# Mutations in a helical minibinder against a HicB-like antitoxin

This site asks a binder to cover exposed aromatic and aliphatic side chains while also accommodating the many carboxylates around them. The target was a HicB-like antitoxin domain-containing protein from Enterobacterales, and the binder was a 90-residue miniprotein. All structures and outcomes here were predicted by computation, and none was measured.

Target sequence: MRYPVFVFMTKSGTYDGYFVDAIGCFFAGDTFDEALRDAELSFKQYMEVLAEDGGHTPAPSDEAACIDDPRLAQDNGVLAFVEIVHQA

Starting binder: QSLLERLDEEEEAIIEEIERLLEQLEELAEKFADKNPKLGRRFKKAFNFFQRELDEARESGEDPKEFEELIEQLEKILKFFKKLFKRYDR

A model of the two together, with the target as the first chain:
Amino acid sequence: MRYPVFVFMTKSGTYDGYFVDAIGCFFAGDTFDEALRDAELSFKQYMEVLAEDGGHTPAPSDEAACIDDPRLAQDNGVLAFVEIVHQA
Amino acid sequence: QSLLERLDEEEEAIIEEIERLLEQLEELAEKFADKNPKLGRRFKKAFNFFQRELDEARESGEDPKEFEELIEQLEKILKFFKKLFKRYDR
Repeated sequence: MRYPVFVFMTKSGTYDGYFVDAIGCFFAGDTFDEALRDAELSFKQYMEVLAEDGGHTPAPSDEAACIDDPRLAQDNGVLAFVEIVHQA
Repeated sequence: QSLLERLDEEEEAIIEEIERLLEQLEELAEKFADKNPKLGRRFKKAFNFFQRELDEARESGEDPKEFEELIEQLEKILKFFKKLFKRYDR
């Protein structure tokens, strides 16, 4: 499944961001690609904690739901997608 | 006692609760700063994000539901981070 993320460049030139559909699932990296790899790891950790509480993995929003989100434009962010592979 | 004074008191109490939750998030970020710097950065980014959300909600000043939603989000995030803390506190 592809999950939308918002990614922002910091003042120091590193990258951080969060998952649109997962409250508290933040990530960071020194490059854009490192940030996206950290996003995958962060989401896997998020899902493990949700499963312990009997929670369900959130459904991903599509591009149309995200493109007009004011949080994206507010800091000149980039919409990207992270491929998450999980068992049904 | 006027209705407006009661609403102001309730709003202040909600903001104080949000600030208390933000302090807990900042404490987690500080605890991980040296031991697990990558996880510490995630907690610090979360703190900055929610501090900004609080500041923006106070500047708009028009919808107390925004503050209640912020409390719910912060409680979920603190629960998640505390569980991560237990996994990485070795």

Each variant was made from the running best and compared with it. Mutations always refer to the binder.

## R42Y + F50R + F80K + K83N

In helix 2, binder R42 lay against target F26 and S42, formed a salt bridge with D38 and hydrogen-bonded to Q45. Binder F50 also touched target F26. In helix 3, F80 covered target G24, Y46 and V49, while K83 met target V49 and D53.

The variant was predicted to bind far worse and could not be placed reliably on the target. Disturbing both nonpolar and charged contacts probably contributed, though the four effects could not be separated.

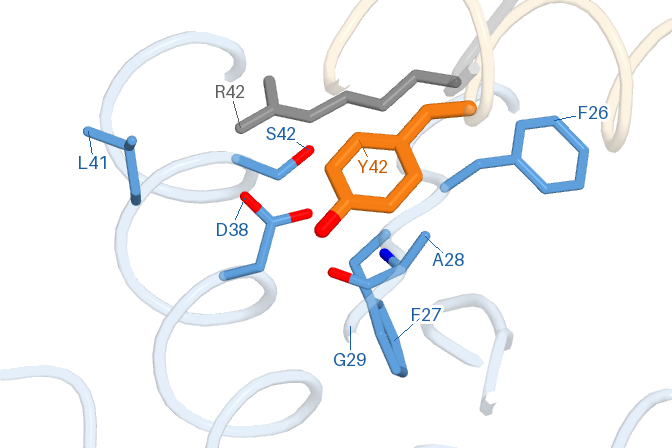
R42Y, with the variant overlaid on the earlier pose, showing the old side chain in gray, the new in orange, and target residues including F26, D38 and S42 in blue. In every panel, a dashed line is a polar contact in that particular model; the text goes by what most predictions agree on, which may be fewer bonds.

## S60N

Binder S60, in helix 2, had no lasting contact with the target. Asparagine was predicted to be neutral and was not kept. It found no partner either, and binder I77 lost its contact with target I23 at no evident cost.

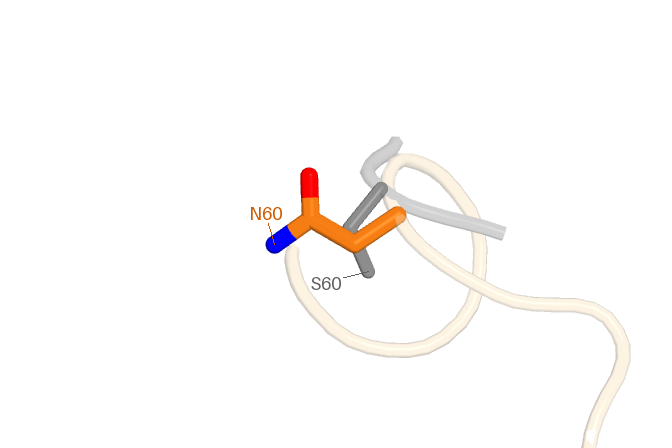
S60N, with no target residue near enough to be drawn.

## R42Y

This mutation alone replaced the binder arginine that engaged target F26, D38, S42 and Q45. The variant ranked far lower, with no dependable binding arrangement. Tyrosine can pack and hydrogen-bond, but it likely could not substitute for a flexible, positively charged side chain beside target D38.

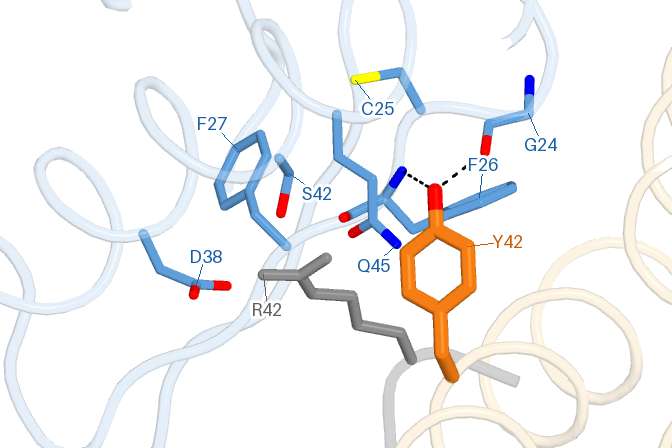
R42Y among target F26, D38, S42 and Q45.

## I77S

Binder I77, in helix 3, rested on target loop residues I23 and G24. The serine variant was expected to be a stronger binder and became the running best.

S77 hydrogen-bonded to the backbone of target G24. Elsewhere, binder K45 gained contact with target Y18, and binder F81 with target F26. Glycine leaves its backbone accessible, so a small hydroxyl group may have suited this loop and let neighboring side chains settle closer.

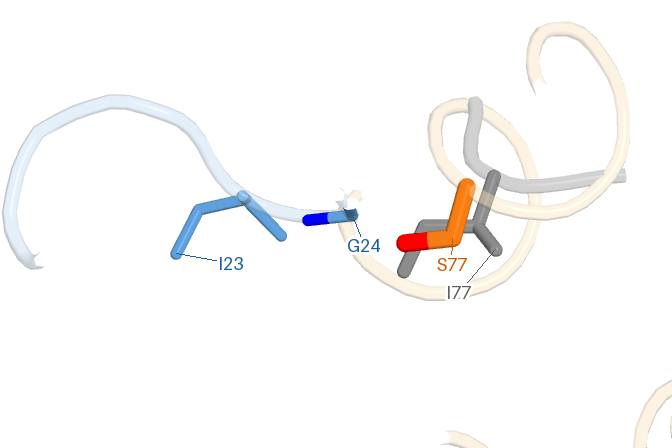
I77S beside target I23 and G24.

## R42F + K45G + F50R + L84N

Binder R42 now touched target F27 as well as its earlier partners. Binder K45 paired with target D16 and lay along Y18 and F26, while binder F50 and L84 met target F26 and Q45, respectively.

The combination was computed to be highly unfavorable, and no trustworthy complex emerged. Losing the arginine might have been enough, although glycine could also have loosened the helix.

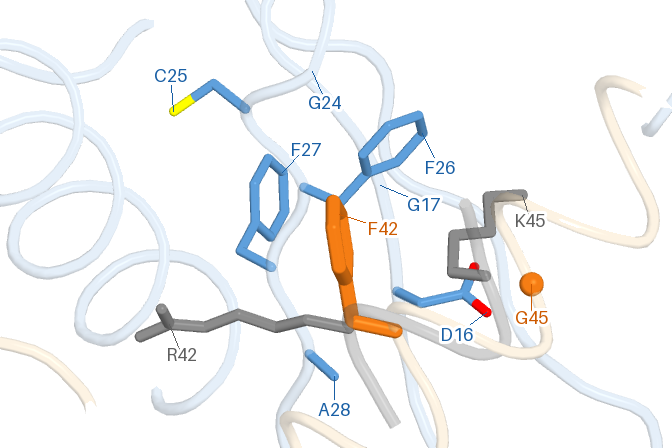
R42F + K45G, with the variant overlaid on the earlier pose, near target D16, F26 and F27.

## K83R

Binder K83 leaned on target V49 and formed a salt bridge with D53. With arginine the design ranked about the same, so lysine stayed. R83 kept both contacts and added a salt bridge to target E52. An extra ion pair at a protein surface often adds little because water competes for both charges, which may have applied here.

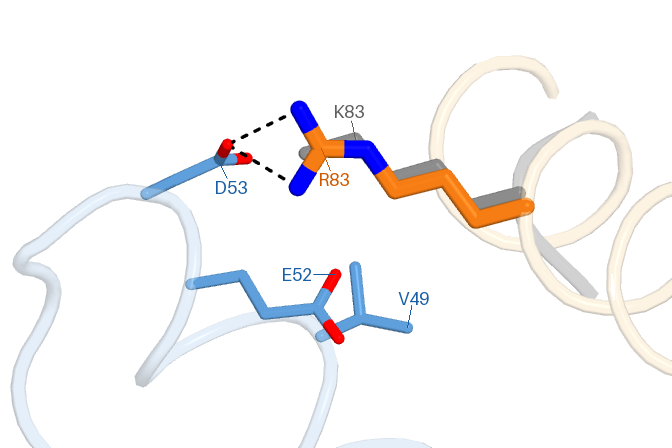
K83R facing target V49, E52 and D53.

## K79P

Binder K79, within helix 3, also formed a salt bridge with target D53. Proline was predicted to be deleterious. It made no stable contact, and binder K45 lost touch with target Y18. Besides removing the charge, proline probably distorted the helix, since it cannot donate a backbone hydrogen bond.

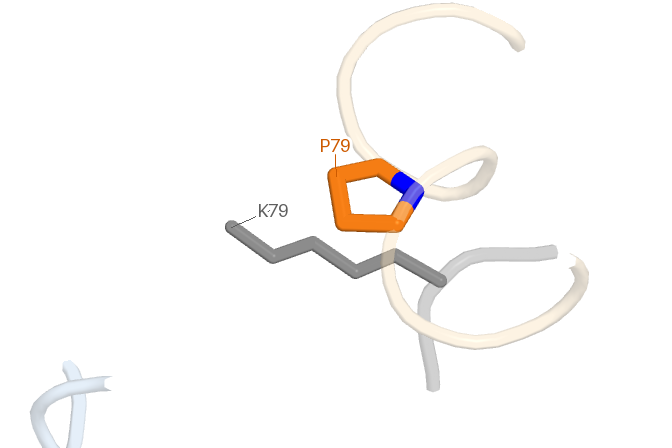
K79P, with the old binder overlaid on the new pose and no target residue within drawing range.

## R42Y in the S77 background

Tyrosine was introduced again, this time where binder R42 contacted target F26, F27, D38, S42 and Q45. The result was expected to be a much weaker binder, and its position on the target was uncertain. S77 evidently did not compensate for the lost arginine interactions.

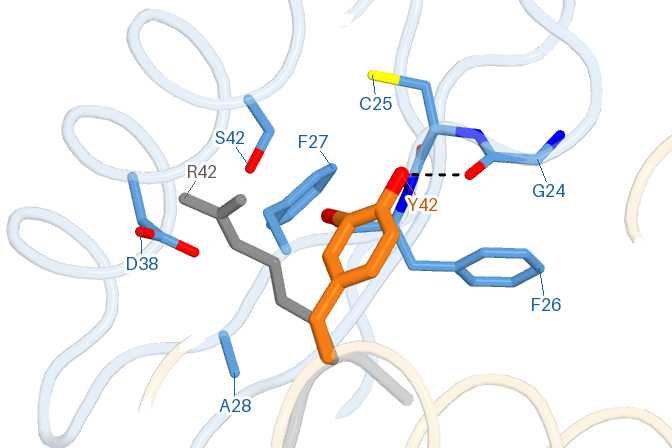
R42Y surrounded by target F26, F27, D38 and S42.

## R42L + A46V + R52N + E56M

All four positions lay in helix 2. Binder R42 held its contacts around target F26 and D38, and binder A46 also touched target F26. Farther along, R52 met target Q74 and paired with D75, while E56 hydrogen-bonded to target Q74.

This variant ranked far below the running best and had no well-defined placement. Removing salt bridges at two separate parts of the site was a plausible cause, but no mutation was isolated.

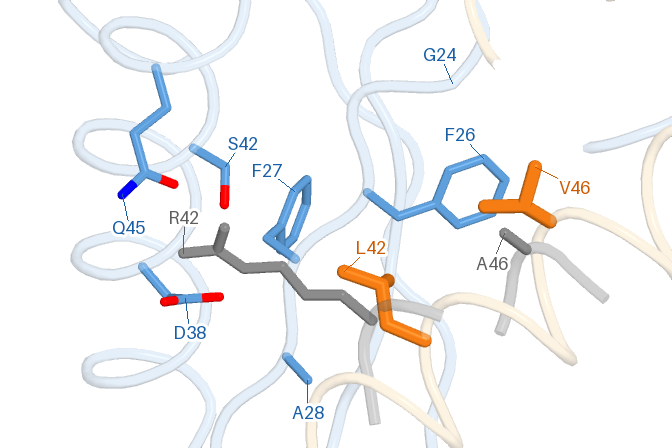
R42L + A46V near target F26, D38, S42 and Q45.

## Q73D

Binder Q73, in helix 3, lay against target I23. Predicted binding was essentially unchanged by aspartate, which was not carried forward. D73 kept the same contact, suggesting that it did not depend on glutamine's length or amide.

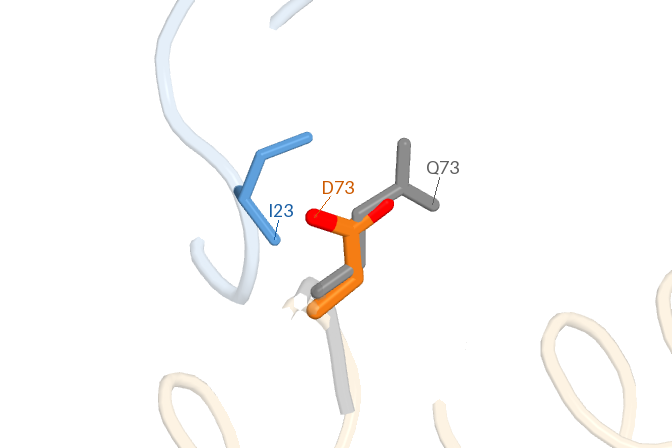
Q73D next to target I23.

## K45A

Binder K45 stretched across target D16, Y18 and F26, with a salt bridge to D16. Alanine was predicted to be beneficial and entered the running best.

A45 touched only target D16. Binder R41, R52 and K76 gained packing against target A28, D75 and I23, respectively, while binder K79 lost its salt bridge to target D53. The shorter side chain may have allowed a small repositioning that outweighed the lost ion pairs.

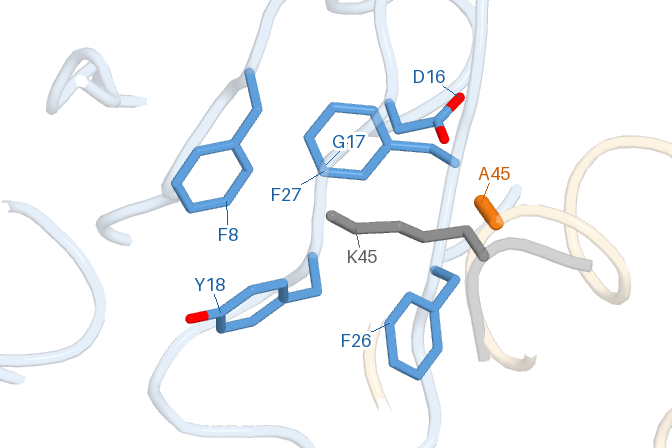
K45A with target D16, Y18 and F26.

## R42Q + A45L + R87S

Binder R42 still linked target F26, F27, D38, S42 and Q45. Binder A45 touched target D16, and binder R87 paired with target E52. Together the mutations were predicted to be strongly deleterious.

Q42 hydrogen-bonded to target S42 and the F26 backbone but offered no salt bridge. L45 touched target D16 and F26, S87 had no stable partner, and binder S77 lost its bond to target G24. The new contacts apparently could not replace those of two arginines, though the bulk of leucine may also have mattered.

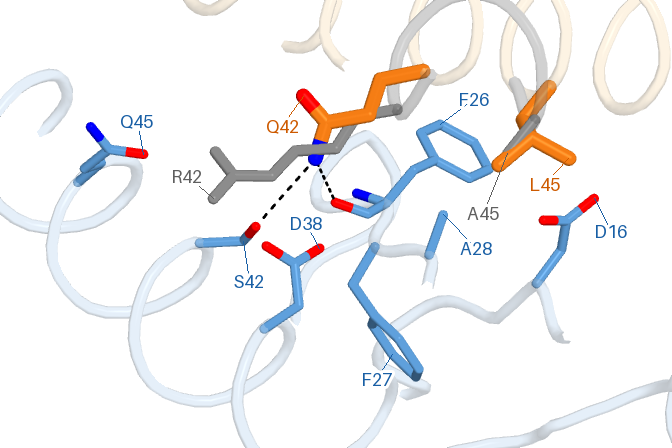
R42Q + A45L alongside target D16, F26, D38 and S42.

## F32V + K38R + F49N + E69N

Binder F32 in helix 1 and E69 in helix 3 had no persistent target contacts. In helix 2, K38 touched target D38, and F49 lay against target Y18, F26 and R71. The variant ranked higher, and all four mutations were carried forward.

R38 formed a salt bridge with target D38 and reached L41. N49 still touched target Y18 and F26, while V32 and N69 stayed out of contact. Binder S77 lost its bond to target G24. The added ion pair was a plausible source of the gain, but any of the four could have contributed.

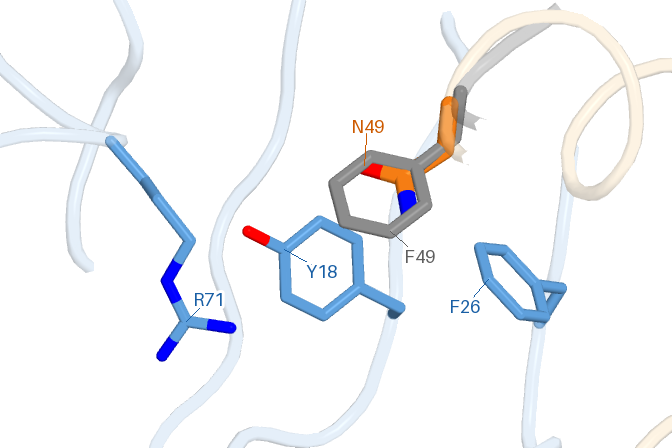
F49N beside target Y18, F26 and R71.

## E56N + F85K

Binder E56 now sat close to target D75, placing two negative charges together. Binder F85, in helix 3, had no regular partner on the target. The pair was computed to be favorable and gave the new running best.

N56 hydrogen-bonded to target Q74 and D75, binder R52 gained contact with target F8, and K85 remained unengaged. Exchanging repulsion for hydrogen bonds was the likeliest explanation, although E56N was not tested alone.

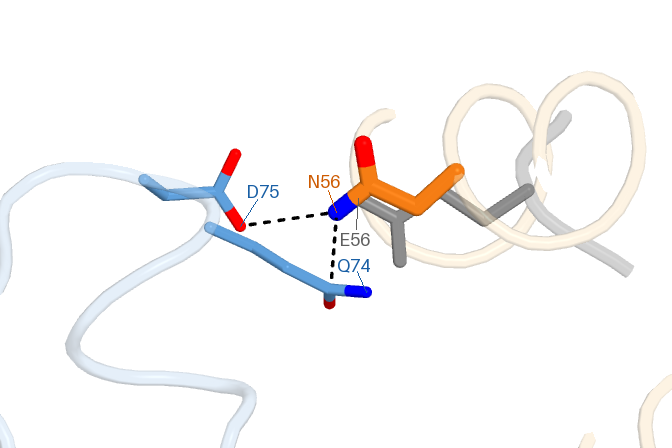
E56N facing target Q74 and D75.

## A46G + F50Y + F80V

Binder A46 and F50 both rested on target F26, and binder F80 spanned target G24, Y46 and V49. Predicted to bind better, this variant replaced the running best.

G46 only grazed target F26, Y50 stayed against that ring, and V80 kept just target Y46. Binder S77 regained its hydrogen bond to the target G24 backbone, while binder R52 left target F8. Smaller side chains may have eased the approach to the loop, but the contacts did not clearly explain the gain.

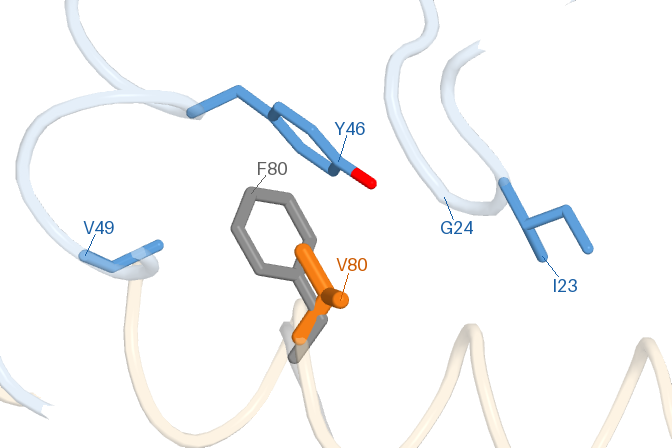
F80V among target I23, G24, Y46 and V49.

## S2E + E12L

Neither binder S2, in the N-terminal loop, nor E12, in helix 1, made sustained contact with the target. The mutations were predicted to be neutral and were dropped. Both new residues stayed off the interface, and a renewed contact between binder R52 and target F8 brought no apparent advantage.

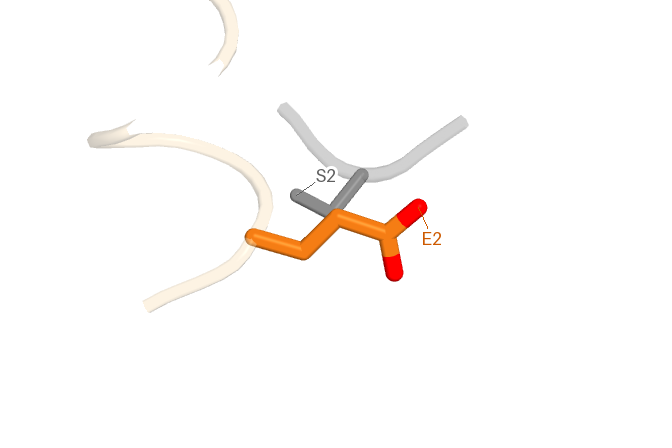
S2E, with the old binder overlaid on the new pose and no target residue close enough to show.

## The resulting design and the target's preferences

The overall best carried F32V + K38R + K45A + A46G + F49N + F50Y + E56N + E69N + I77S + F80V + F85K. It ranked far higher than the start, and its interface was modelled with confidence.

Final binder: QSLLERLDEEEEAIIEEIERLLEQLEELAEKVADKNPRLGRRFKAGFNNYQRELDNARESGEDPKEFENLIEQLEKSLKVFKKLKKRYDR

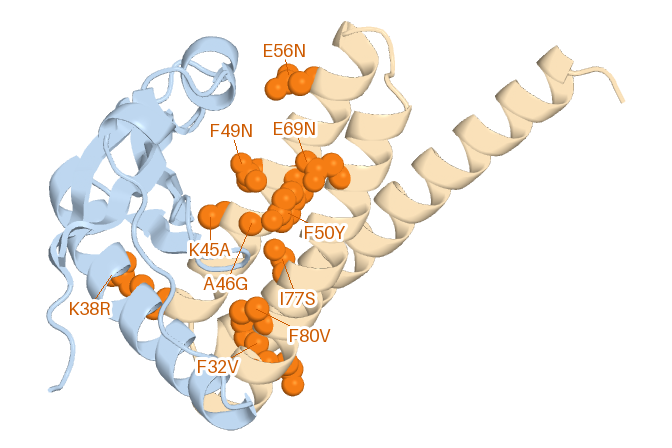
The whole final complex, with the target in pale blue, the binder in pale orange and side chains that differ from the start as orange spheres.

The predictions favored arginine at binder position 42, where it could both pack against target F26 and pair with D38. Every variant lacking it ranked far lower, although only tyrosine was tested alone. Other positive side chains met the acidic surroundings: binder R38 with target D38, R41 with target D30, K83 with target D53, and R87 with target E48 and E52. Binder N49, Y50 and F81 covered target F26, while binder V80 and L84 rested on the target helix bearing Y46 and V49.

Small side chains were favored at binder positions 45 and 77, with alanine beside target D16 and serine at the target G24 backbone. Support for small residues at binder 46 and 80, and for a neutral amide at 56, came only from combined mutations. The predictions argued against replacing binder R42, putting proline within helix 3 and, less directly, placing a carboxylate beside target D75.